A protein surface of strands and flexible loops poses a chemical problem: a binder must cover its oily side chains without stranding the charges and backbone groups among them, which give up water when buried. The surface here belongs to a DUF5655 domain-containing protein from Acidobacteriota, and the binder is a 90-residue miniprotein. Every structure is a model, and every verdict on binding is a prediction drawn from such models, not a measurement.

Target sequence: MKRARPKLHKISEEMKAWSVALADEVASWPQVKFRPMFGFLGAYRANKIFAALPRTRTMDPPNSVAFKLPMENKRLRAKAQSDKRIHFADMARASWLTFVMHSDADVNPALEWLGRAYEAAASQKKK

Starting binder: SELTVTLTDEETGRELTLTQTPEELEGLRSKDEEERVERLRDIVQFIFMLFPHTSIEDAQKGMERIVRFVRPGMPPEEVEKMVKKAMDFF

Here is the predicted structure of the unmutated complex.
């Protein structure tokens, strides 16, 4: 079998603009810090990662952002299953999901999912 | 300085190469064991999100390499224990 060397692809200018718009809004949320991660910008609330935004590299599909939803939050995960822009990775046993951007109209829906991930990141221990 | 980790996709036999920067390794230098484990878990979960079919064995060995690189004095048993804790979501 012929082997290919999978690697992270360079971010497009379009996805870069969407990532910047998302990062600018997310940066205003309380306790958010960013850390670079394999060509992505990892978004943390109080040292808990909740999202990864393309910075210099992309994931597959190339216009995707990643975010975490707790496996135990069945209501929120069921809501994610009903959103066609959200793709469950092969990591069904892990909390990560992806949101695929197709147009500027997707920026606000993406921010809504990032917000849900942000709220989930720190509140579950103290509820 | 950089650390390079090579992983194998079990479904295709393809090799995956990841490069870590010092900023990405910051949390692994913490004196708090729980913080180190959580940071390592973030890294391994992110790898599997990007490359869902990565060999679990290769991921485990790659994480051990990372931990030994940032904490070279840690006994091998403690490195293995830390990595297993970080990967207990399987």
């Amino acid at each position: 079998m012929k082997r290919a060397r999978p690697k992270l692809h360079k971010i497009s200018e379009e996805m870069k603009a969407w990532s910047v718009a998302l990062a600018d809004e997310v940066a205003s949320w309380p306790q958010v810090k960013f850390r670079p991660m394999f060509g992505f910008l990892g978004a943390y609330r109080a040292n808990k990662i909740f999202a990864a935004l393309p910075r210099t590299r992309t994931m597959d599909p190339p216009n995707s952002v990643a975010f975490k939803l707790p496996m135990e939050n069945k209501r929120l995960r069921a809501k994610a299953q009903s959103d066609k822009r959200i793709h469950f990775a092969d990591m069904a046993r892990a909390s990560w999901l992806t949101f695929v951007m197709h147009s500027d109209a997707d920026v606000n829906p993406a921010l809504e999912w990032l917000g849900r991930a942000y709220e989930a990141a720190a509140s579950q221990k103290k509820k | 300085s950089e650390l390079t980790v090579t992983l194998t996709d079990e479904e295709t036999g393809r090799e995956l190469t990841l490069t870590q920067t010092p900023e990405e390794l910051e949390g692994l230098r913490s004196k708090d064991e729980e913080e180190r484990v959580e940071r390592l878990r973030d890294i391994v979960q992110f790898i599997f999100m990007l490359f869902p079919h990565t060999s679990i064995e290769d991921a485990q060995k790659g994480m051990e390499r990372i931990v030994r690189f940032v904490r070279p004095g840690m006994p091998p048993e403690e490195v293995e224990k830390m990595v297993k804790k970080a990967m207990d979501f399987f």

Each candidate is made from the best design so far, the template, and compared with it. The first template is the starting binder, which has no reliable placement on the target.

Problem: Are Asp42Met and Phe46Tyr together predicted to be gain-of-affinity mutations?

Solution: No, predicted affinity falls. The binder's second helix trades a charge for an oily chain and gains a hydroxyl. Neither version docks convincingly, so contacts cannot explain the loss.

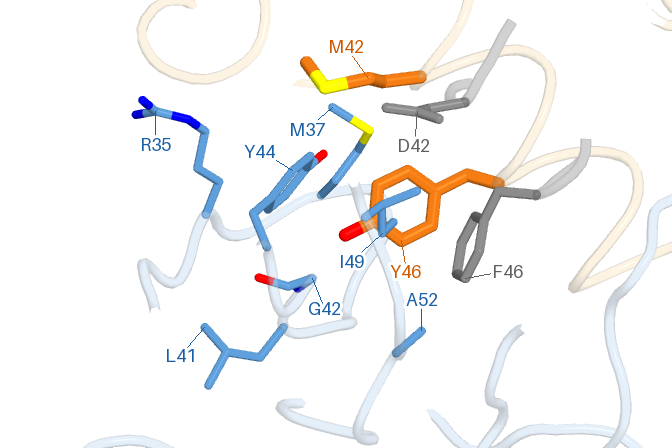
Phe46Tyr and Asp42Met near target Met37, Tyr44 and Ile49, with old side chains gray, new ones orange and target residues blue. In every panel, a dashed line is a polar contact in that particular model; some don't hold up in repeat predictions, and the text doesn't count them.

Problem: What are Thr17Val and Glu24Ala likely to do to binding?

Solution: Likely nothing. Val17, on the binder's second strand, grazes target Arg5 and Pro6, while Ala24, in its first helix, brushes target Pro36. These faint contacts bring no predicted gain, and the template stays.

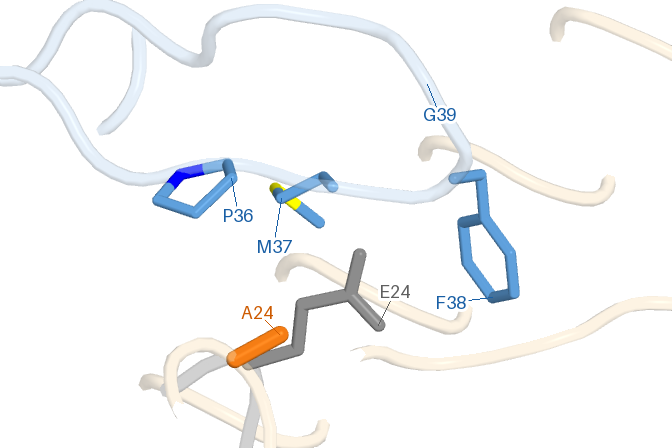
Glu24Ala beside target Pro36, Met37, Phe38 and Gly39.

Problem: Could Thr17Val with Ile43Asn give the binder a tighter hold?

Solution: Yes, the modelled hold is tighter, and both mutations enter the template. The binder now has a defined position, with Val17 against target Arg5 and Asn43, in the second helix, against target Phe38. Since Val17 brought no gain alongside Ala24, the difference may lie in adding Asn43, keeping Glu24, or both.

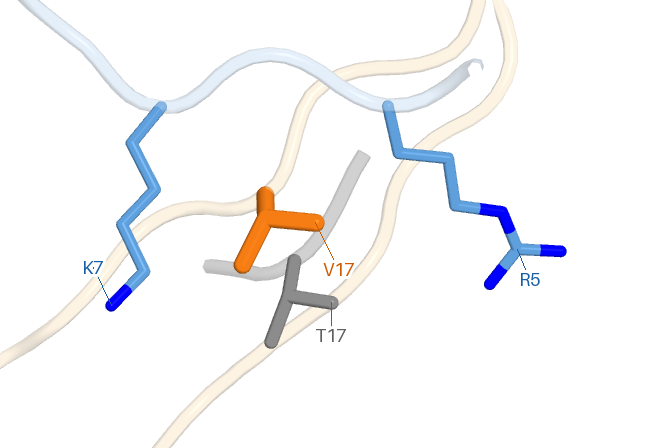
Thr17Val beside target Arg5 and Lys7.

Problem: Is the Val17Trp, Gln20Leu and Asp42Trp candidate an improvement or a regression?

Solution: A large predicted regression. In the template, Val17 rests on target Arg5, Gln20 of the same strand on Phe38, and Asp42 on Tyr44. The candidate no longer docks reliably. Two bulky indole rings may crowd the interface, though the loss of polar groups could also matter.

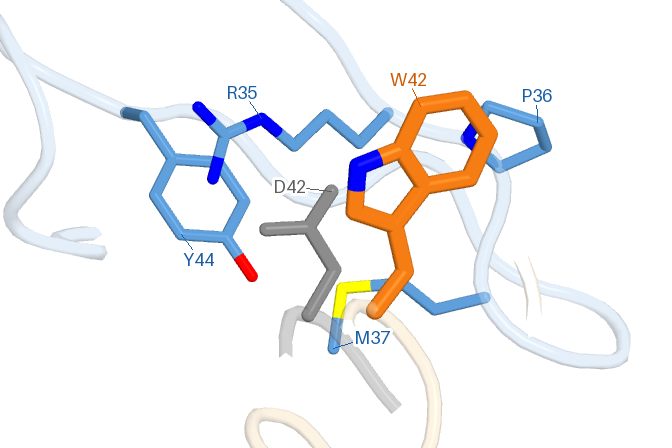
Asp42Trp near target Arg35, Met37 and Tyr44.

Problem: Do Gln45Asp, Phe46Ser and His53Arg bring about stronger binding?

Solution: No, predicted binding weakens sharply, and the placement becomes uncertain. The binder's Gln45 and loop residue His53 have no lasting target contacts, but Phe46 nestles among target Met37, Phe38, Phe40 and Ala52. Small, polar serine cannot fill such a hydrophobic patch, making it the leading suspect.

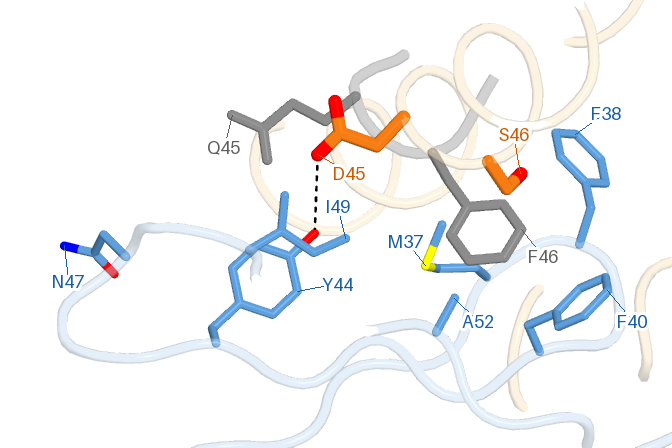
Phe46Ser and Gln45Asp near target Met37, Phe38, Phe40 and Tyr44.

Problem: Do Val17Asn and Gln45Met affect how the binder binds?

Solution: They seem to: predicted binding weakens, with no dependable docking. Gln45 has no steady contact to lose, whereas Val17 lies against target Arg5. Asparagine may suit the hydrocarbon stem of that arginine less well, although methionine could share the blame.

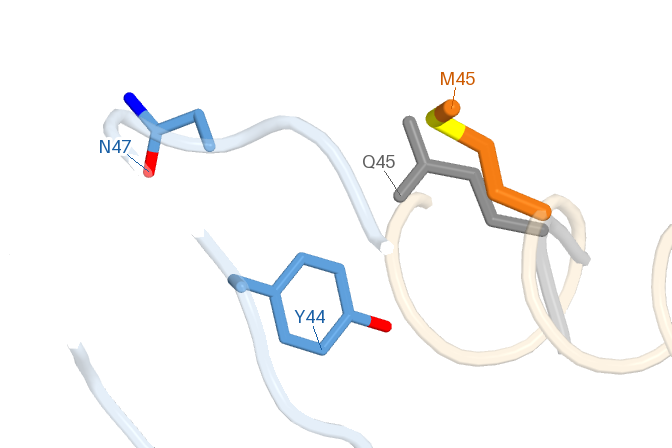
Gln45Met, overlaid on the template's pose, near target Tyr44 and Asn47.

Problem: Do Glu24Thr and Phe46Lys make a gain-of-affinity pair?

Solution: No, predicted affinity drops steeply, and no clear complex emerges. The binder's Glu24 lies along target Pro36, Met37 and Phe38, hydrogen-bonds to the backbone of Phe38 and Gly39, and forms a salt bridge with Arg55. Threonine is uncharged and probably too short for this work, while Lys46 would put a charge in the hydrophobic patch. Either could be costly.

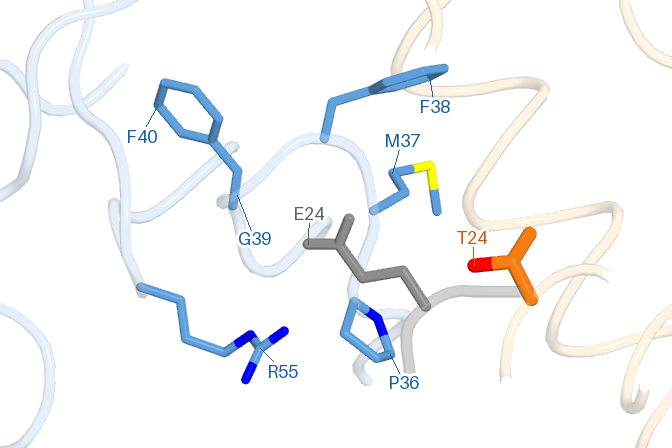
Glu24Thr, overlaid on the template's pose, near target Phe38, Gly39 and Arg55.

Problem: What are Glu15Arg, Gln20Met and Glu23Tyr likely to do to binding?

Solution: Likely diminish it, and the model cannot place this candidate securely. In the template, the strand's Glu15 pairs with target Arg5, the first helix's Glu23 pairs with Arg55, and Gln20 touches Phe38. Removing both acids, and setting one arginine opposite another, plausibly spoils the charge match.

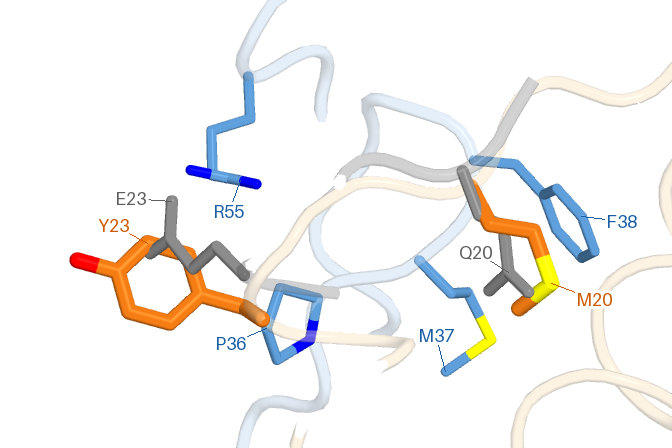
Glu23Tyr and Gln20Met, overlaid on the template's pose, near target Phe38 and Arg55.

Problem: Could Glu24His and Pro52Val tighten the binder's hold?

Solution: No, the predicted hold is much looser, without a settled position. Histidine is a poor substitute for the carboxylate that binds the target's Phe38 and Gly39 backbone. However, the binder also loses Pro52, a rigid loop residue resting on target Met91, so the causes remain entangled.

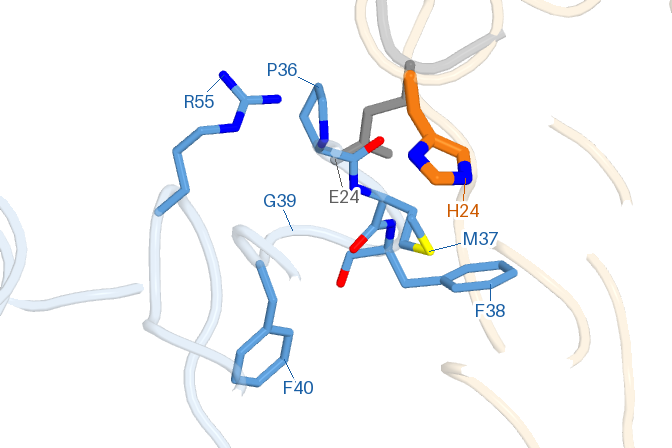
Glu24His, overlaid on the template's pose, near target Phe38, Gly39 and Arg55.

Problem: Is the Thr21Tyr and Gln45Trp candidate a step forward or back?

Solution: A step back in predicted binding, with docking left uncertain. Neither the binder's loop residue Thr21 nor its Gln45 touches the target consistently, so lost contacts do not account for this result.

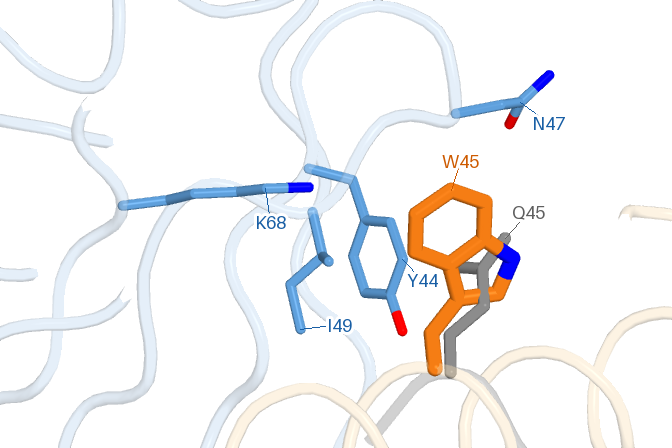
Gln45Trp, overlaid on the template's pose, near target Tyr44, Ile49 and Lys68.

Problem: Do Asn43Arg and Phe46Tyr produce stronger binding than the template's?

Solution: No, computed binding is far weaker, and no trustworthy arrangement remains. Arginine puts a long, charged chain where Asn43 meets target Phe38. Tyrosine adds a hydroxyl where Phe46 meets Met37 and Phe40, perhaps burying it without a partner. Both Tyr46 candidates fare worse, though neither tests it alone.

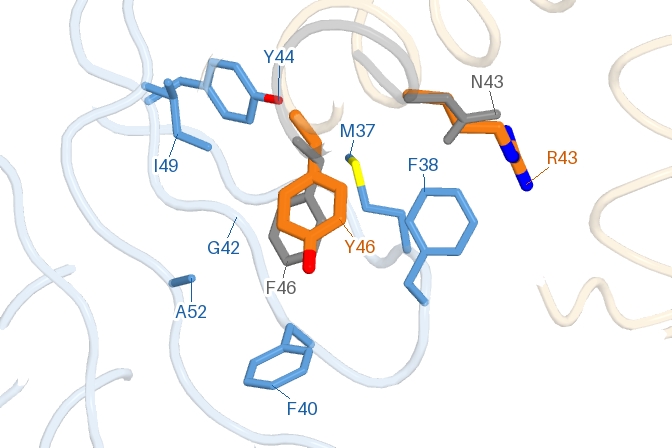
Phe46Tyr and Asn43Arg, overlaid on the template's pose, near target Met37, Phe38 and Phe40.

Problem: Do Gly27Ser and Met49Phe make a difference to binding?

Solution: They seem to: predicted binding improves greatly, and both join the template. In the binder's second helix, Met49 touches only target Trp96, whereas Phe49 reaches Ala66, Trp96 and Leu97. A broad, rigid ring probably covers this strand surface better. Ser27, in the first helix, newly grazes target Arg35, and binder Leu16 picks up Pro6, so the ring may not deserve all the credit.

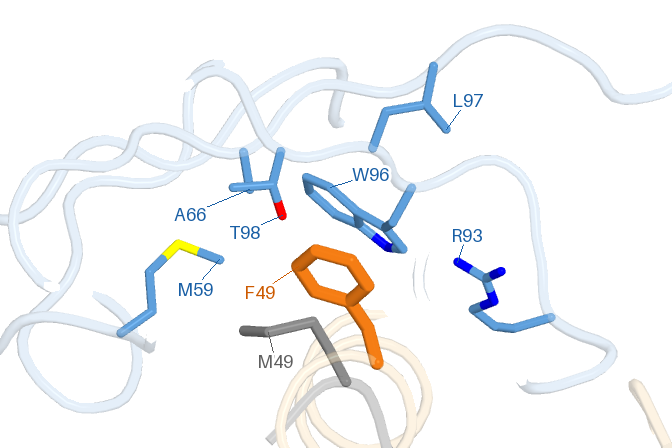
Met49Phe near target Ala66, Trp96 and Leu97, with the earlier binder laid onto the candidate's pose.

Problem: Are Gln45Glu and Phe90Leu gain-of-affinity mutations when combined?

Solution: Yes, predicted affinity improves, and both are carried forward. Gln45 only skims target Lys68 and Trp96, but Glu45 forms a salt bridge with the lysine and lies against the tryptophan. Binder position 90 has no steady target contact either way, so the new charge pair is the likelier cause. The earlier Asp45 is also acidic, but it is shorter and comes with the loss of Phe46.

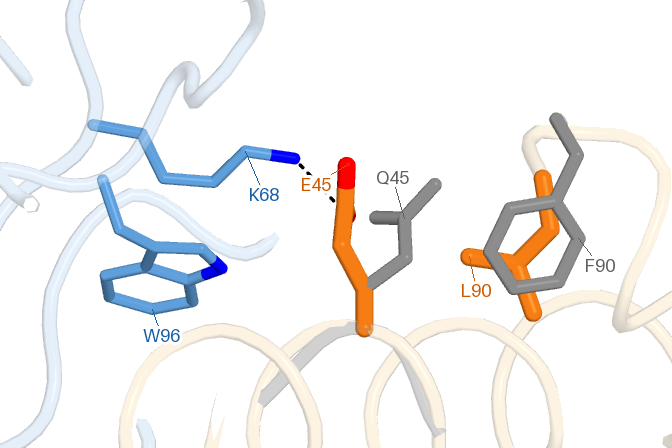
Gln45Glu and Phe90Leu, with target Lys68 and Trp96.

Problem: What are Leu16Glu, Glu45Tyr and Pro52Ala likely to do to binding?

Solution: Likely diminish it greatly. Tyr45 gives up both the Lys68 salt bridge and the Trp96 contact. On the binder's strand, Glu16 pairs with target Arg5 in place of leucine's packing on Pro6. Ala52 leaves target Met91 and only skims Arg3, Pro6 and Asp90. The whole binder shifts, and its new salt bridge apparently cannot repay the losses.

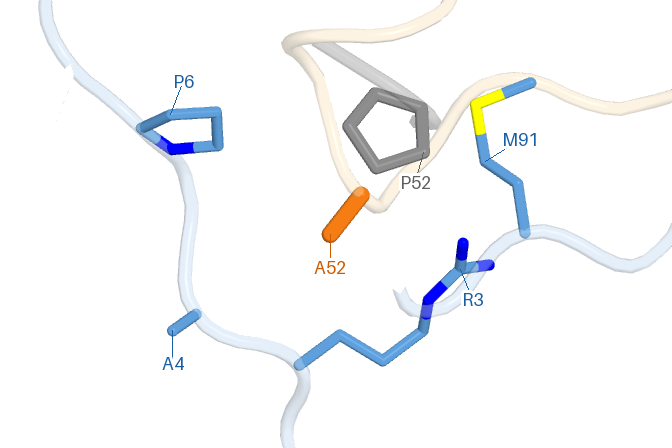
Pro52Ala near target Arg3, Pro6 and Met91.

Problem: Could Glu24Ile, Asn43Tyr and Leu50Ile give a tighter hold?

Solution: No, the modelled hold is far looser. Ile24 loses all of glutamate's contacts, including the hydrogen bonds to the target backbone, which its side chain cannot make. Tyr43 keeps target Phe38 but loses Met37, while Ile50 keeps Met59 and adds Leu8. Binder Gln20 and Glu23 also let go of Phe38 and Arg55. Removing Glu24 plausibly unseats this region.

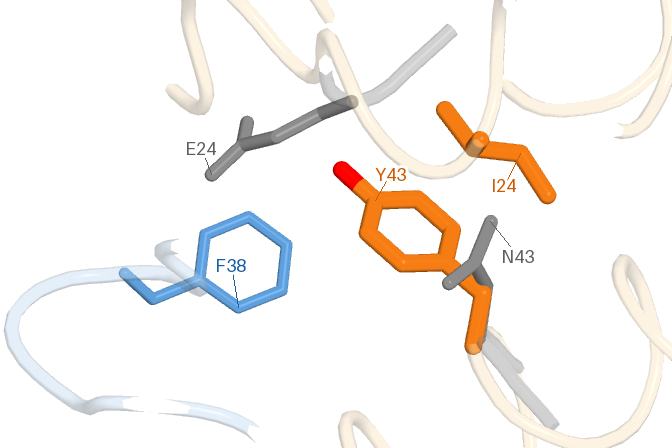
Glu24Ile and Asn43Tyr around target Phe38, with the earlier binder laid onto the candidate's pose.

Problem: Is the Leu3Val, Asp9Asn and Arg39Leu candidate an improvement or a regression?

Solution: A predicted improvement, and it becomes the template. Arg39, in the binder's second helix, sits close to the like charge of target Arg35. Leu39 keeps the packing on Arg35 and Tyr44 without that repulsion, which may outweigh a lost hydrogen bond to the Asn47 backbone.

On the first strand, position 3 remains out of contact and position 9 releases target Pro6. Binder Thr6 and Glu15 gain polar contacts with target Arg5, and binder Arg14 is no longer near target Lys2, so several changes may contribute.

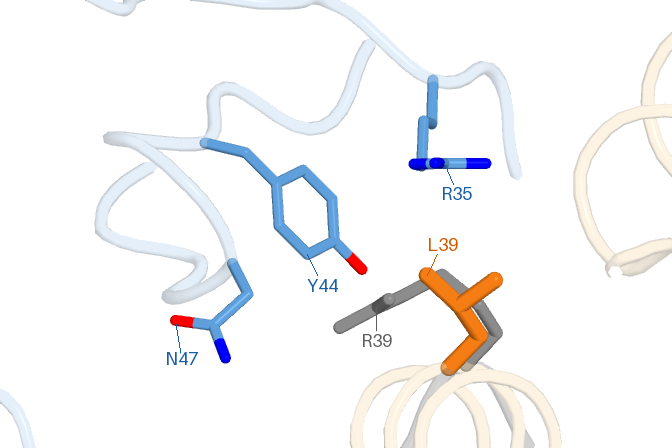
Arg39Leu near target Arg35, Tyr44 and Asn47.

Problem: Do Asn43Gln and Glu45Leu bring about stronger binding?

Solution: No, predicted binding weakens. Gln43 still touches target Met37 and Phe38, but Leu45 loses Lys68 and Trp96, again pointing to the value of glutamate here. Binder Ser27 also loses a hydrogen bond to the Pro36 backbone, and Asp42 slips off Tyr44.

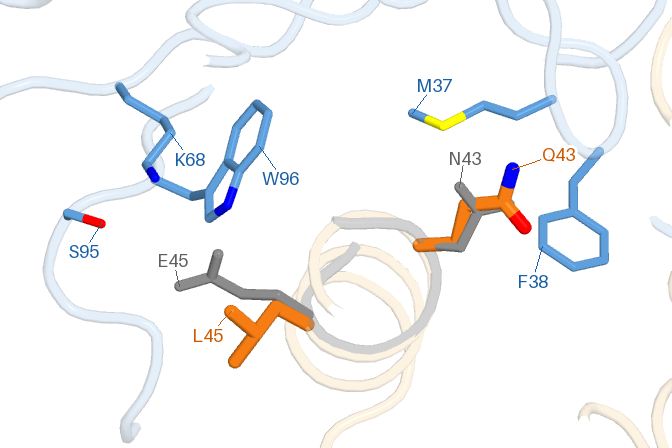
Asn43Gln and Glu45Leu near target Met37, Phe38, Lys68 and Trp96.

The best design overall is the template carrying Leu3Val, Asp9Asn, Thr17Val, Gly27Ser, Arg39Leu, Ile43Asn, Gln45Glu, Met49Phe and Phe90Leu. It has a confidently modelled interface and is predicted to bind far better than the start.

Final binder: SEVTVTLTNEETGRELVLTQTPEELESLRSKDEEERVELLRDNVEFIFFLFPHTSIEDAQKGMERIVRFVRPGMPPEEVEKMVKKAMDFL

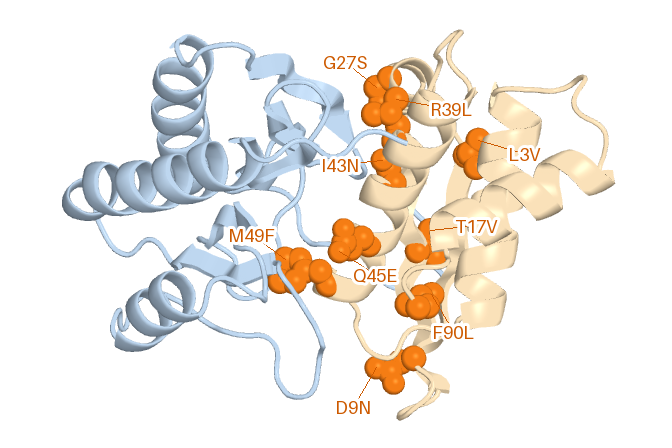
The final complex, with the target pale blue, the binder pale orange and side chains that differ from the start as orange spheres.

For this target, the predictions favor a hydrophobic center on the binder's second helix: Phe46 against target Met37, Phe40, Ala52 and Trp96, and Phe49 against Ala66, Trp96 and Leu97. Beside them, binder Ile47 and a compact Asn43 cover target Phe38, Leu50 covers Met59, and an uncharged Leu39 lies on Arg35 and Tyr44.

Around that center, they favor well-placed acids. Binder Glu24 binds the target's Phe38 and Gly39 backbone, Glu45 pairs with Lys68, Glu15 with Arg5 and Glu35 with Arg35, while Asp42 hydrogen-bonds to Tyr44. Binder Gln20 and Ser27 add hydrogen bonds to the target backbone, and a modest, nonpolar Val17 rests on Arg5 while its own backbone bonds to Pro6.

The models disfavor polar or charged replacements for Phe46, bulky residues at binder positions 42 and 43, giving up Glu24 or Glu45, and positive charges facing the target's arginines. Because these mutations all come in combinations, each single-position preference remains an inference.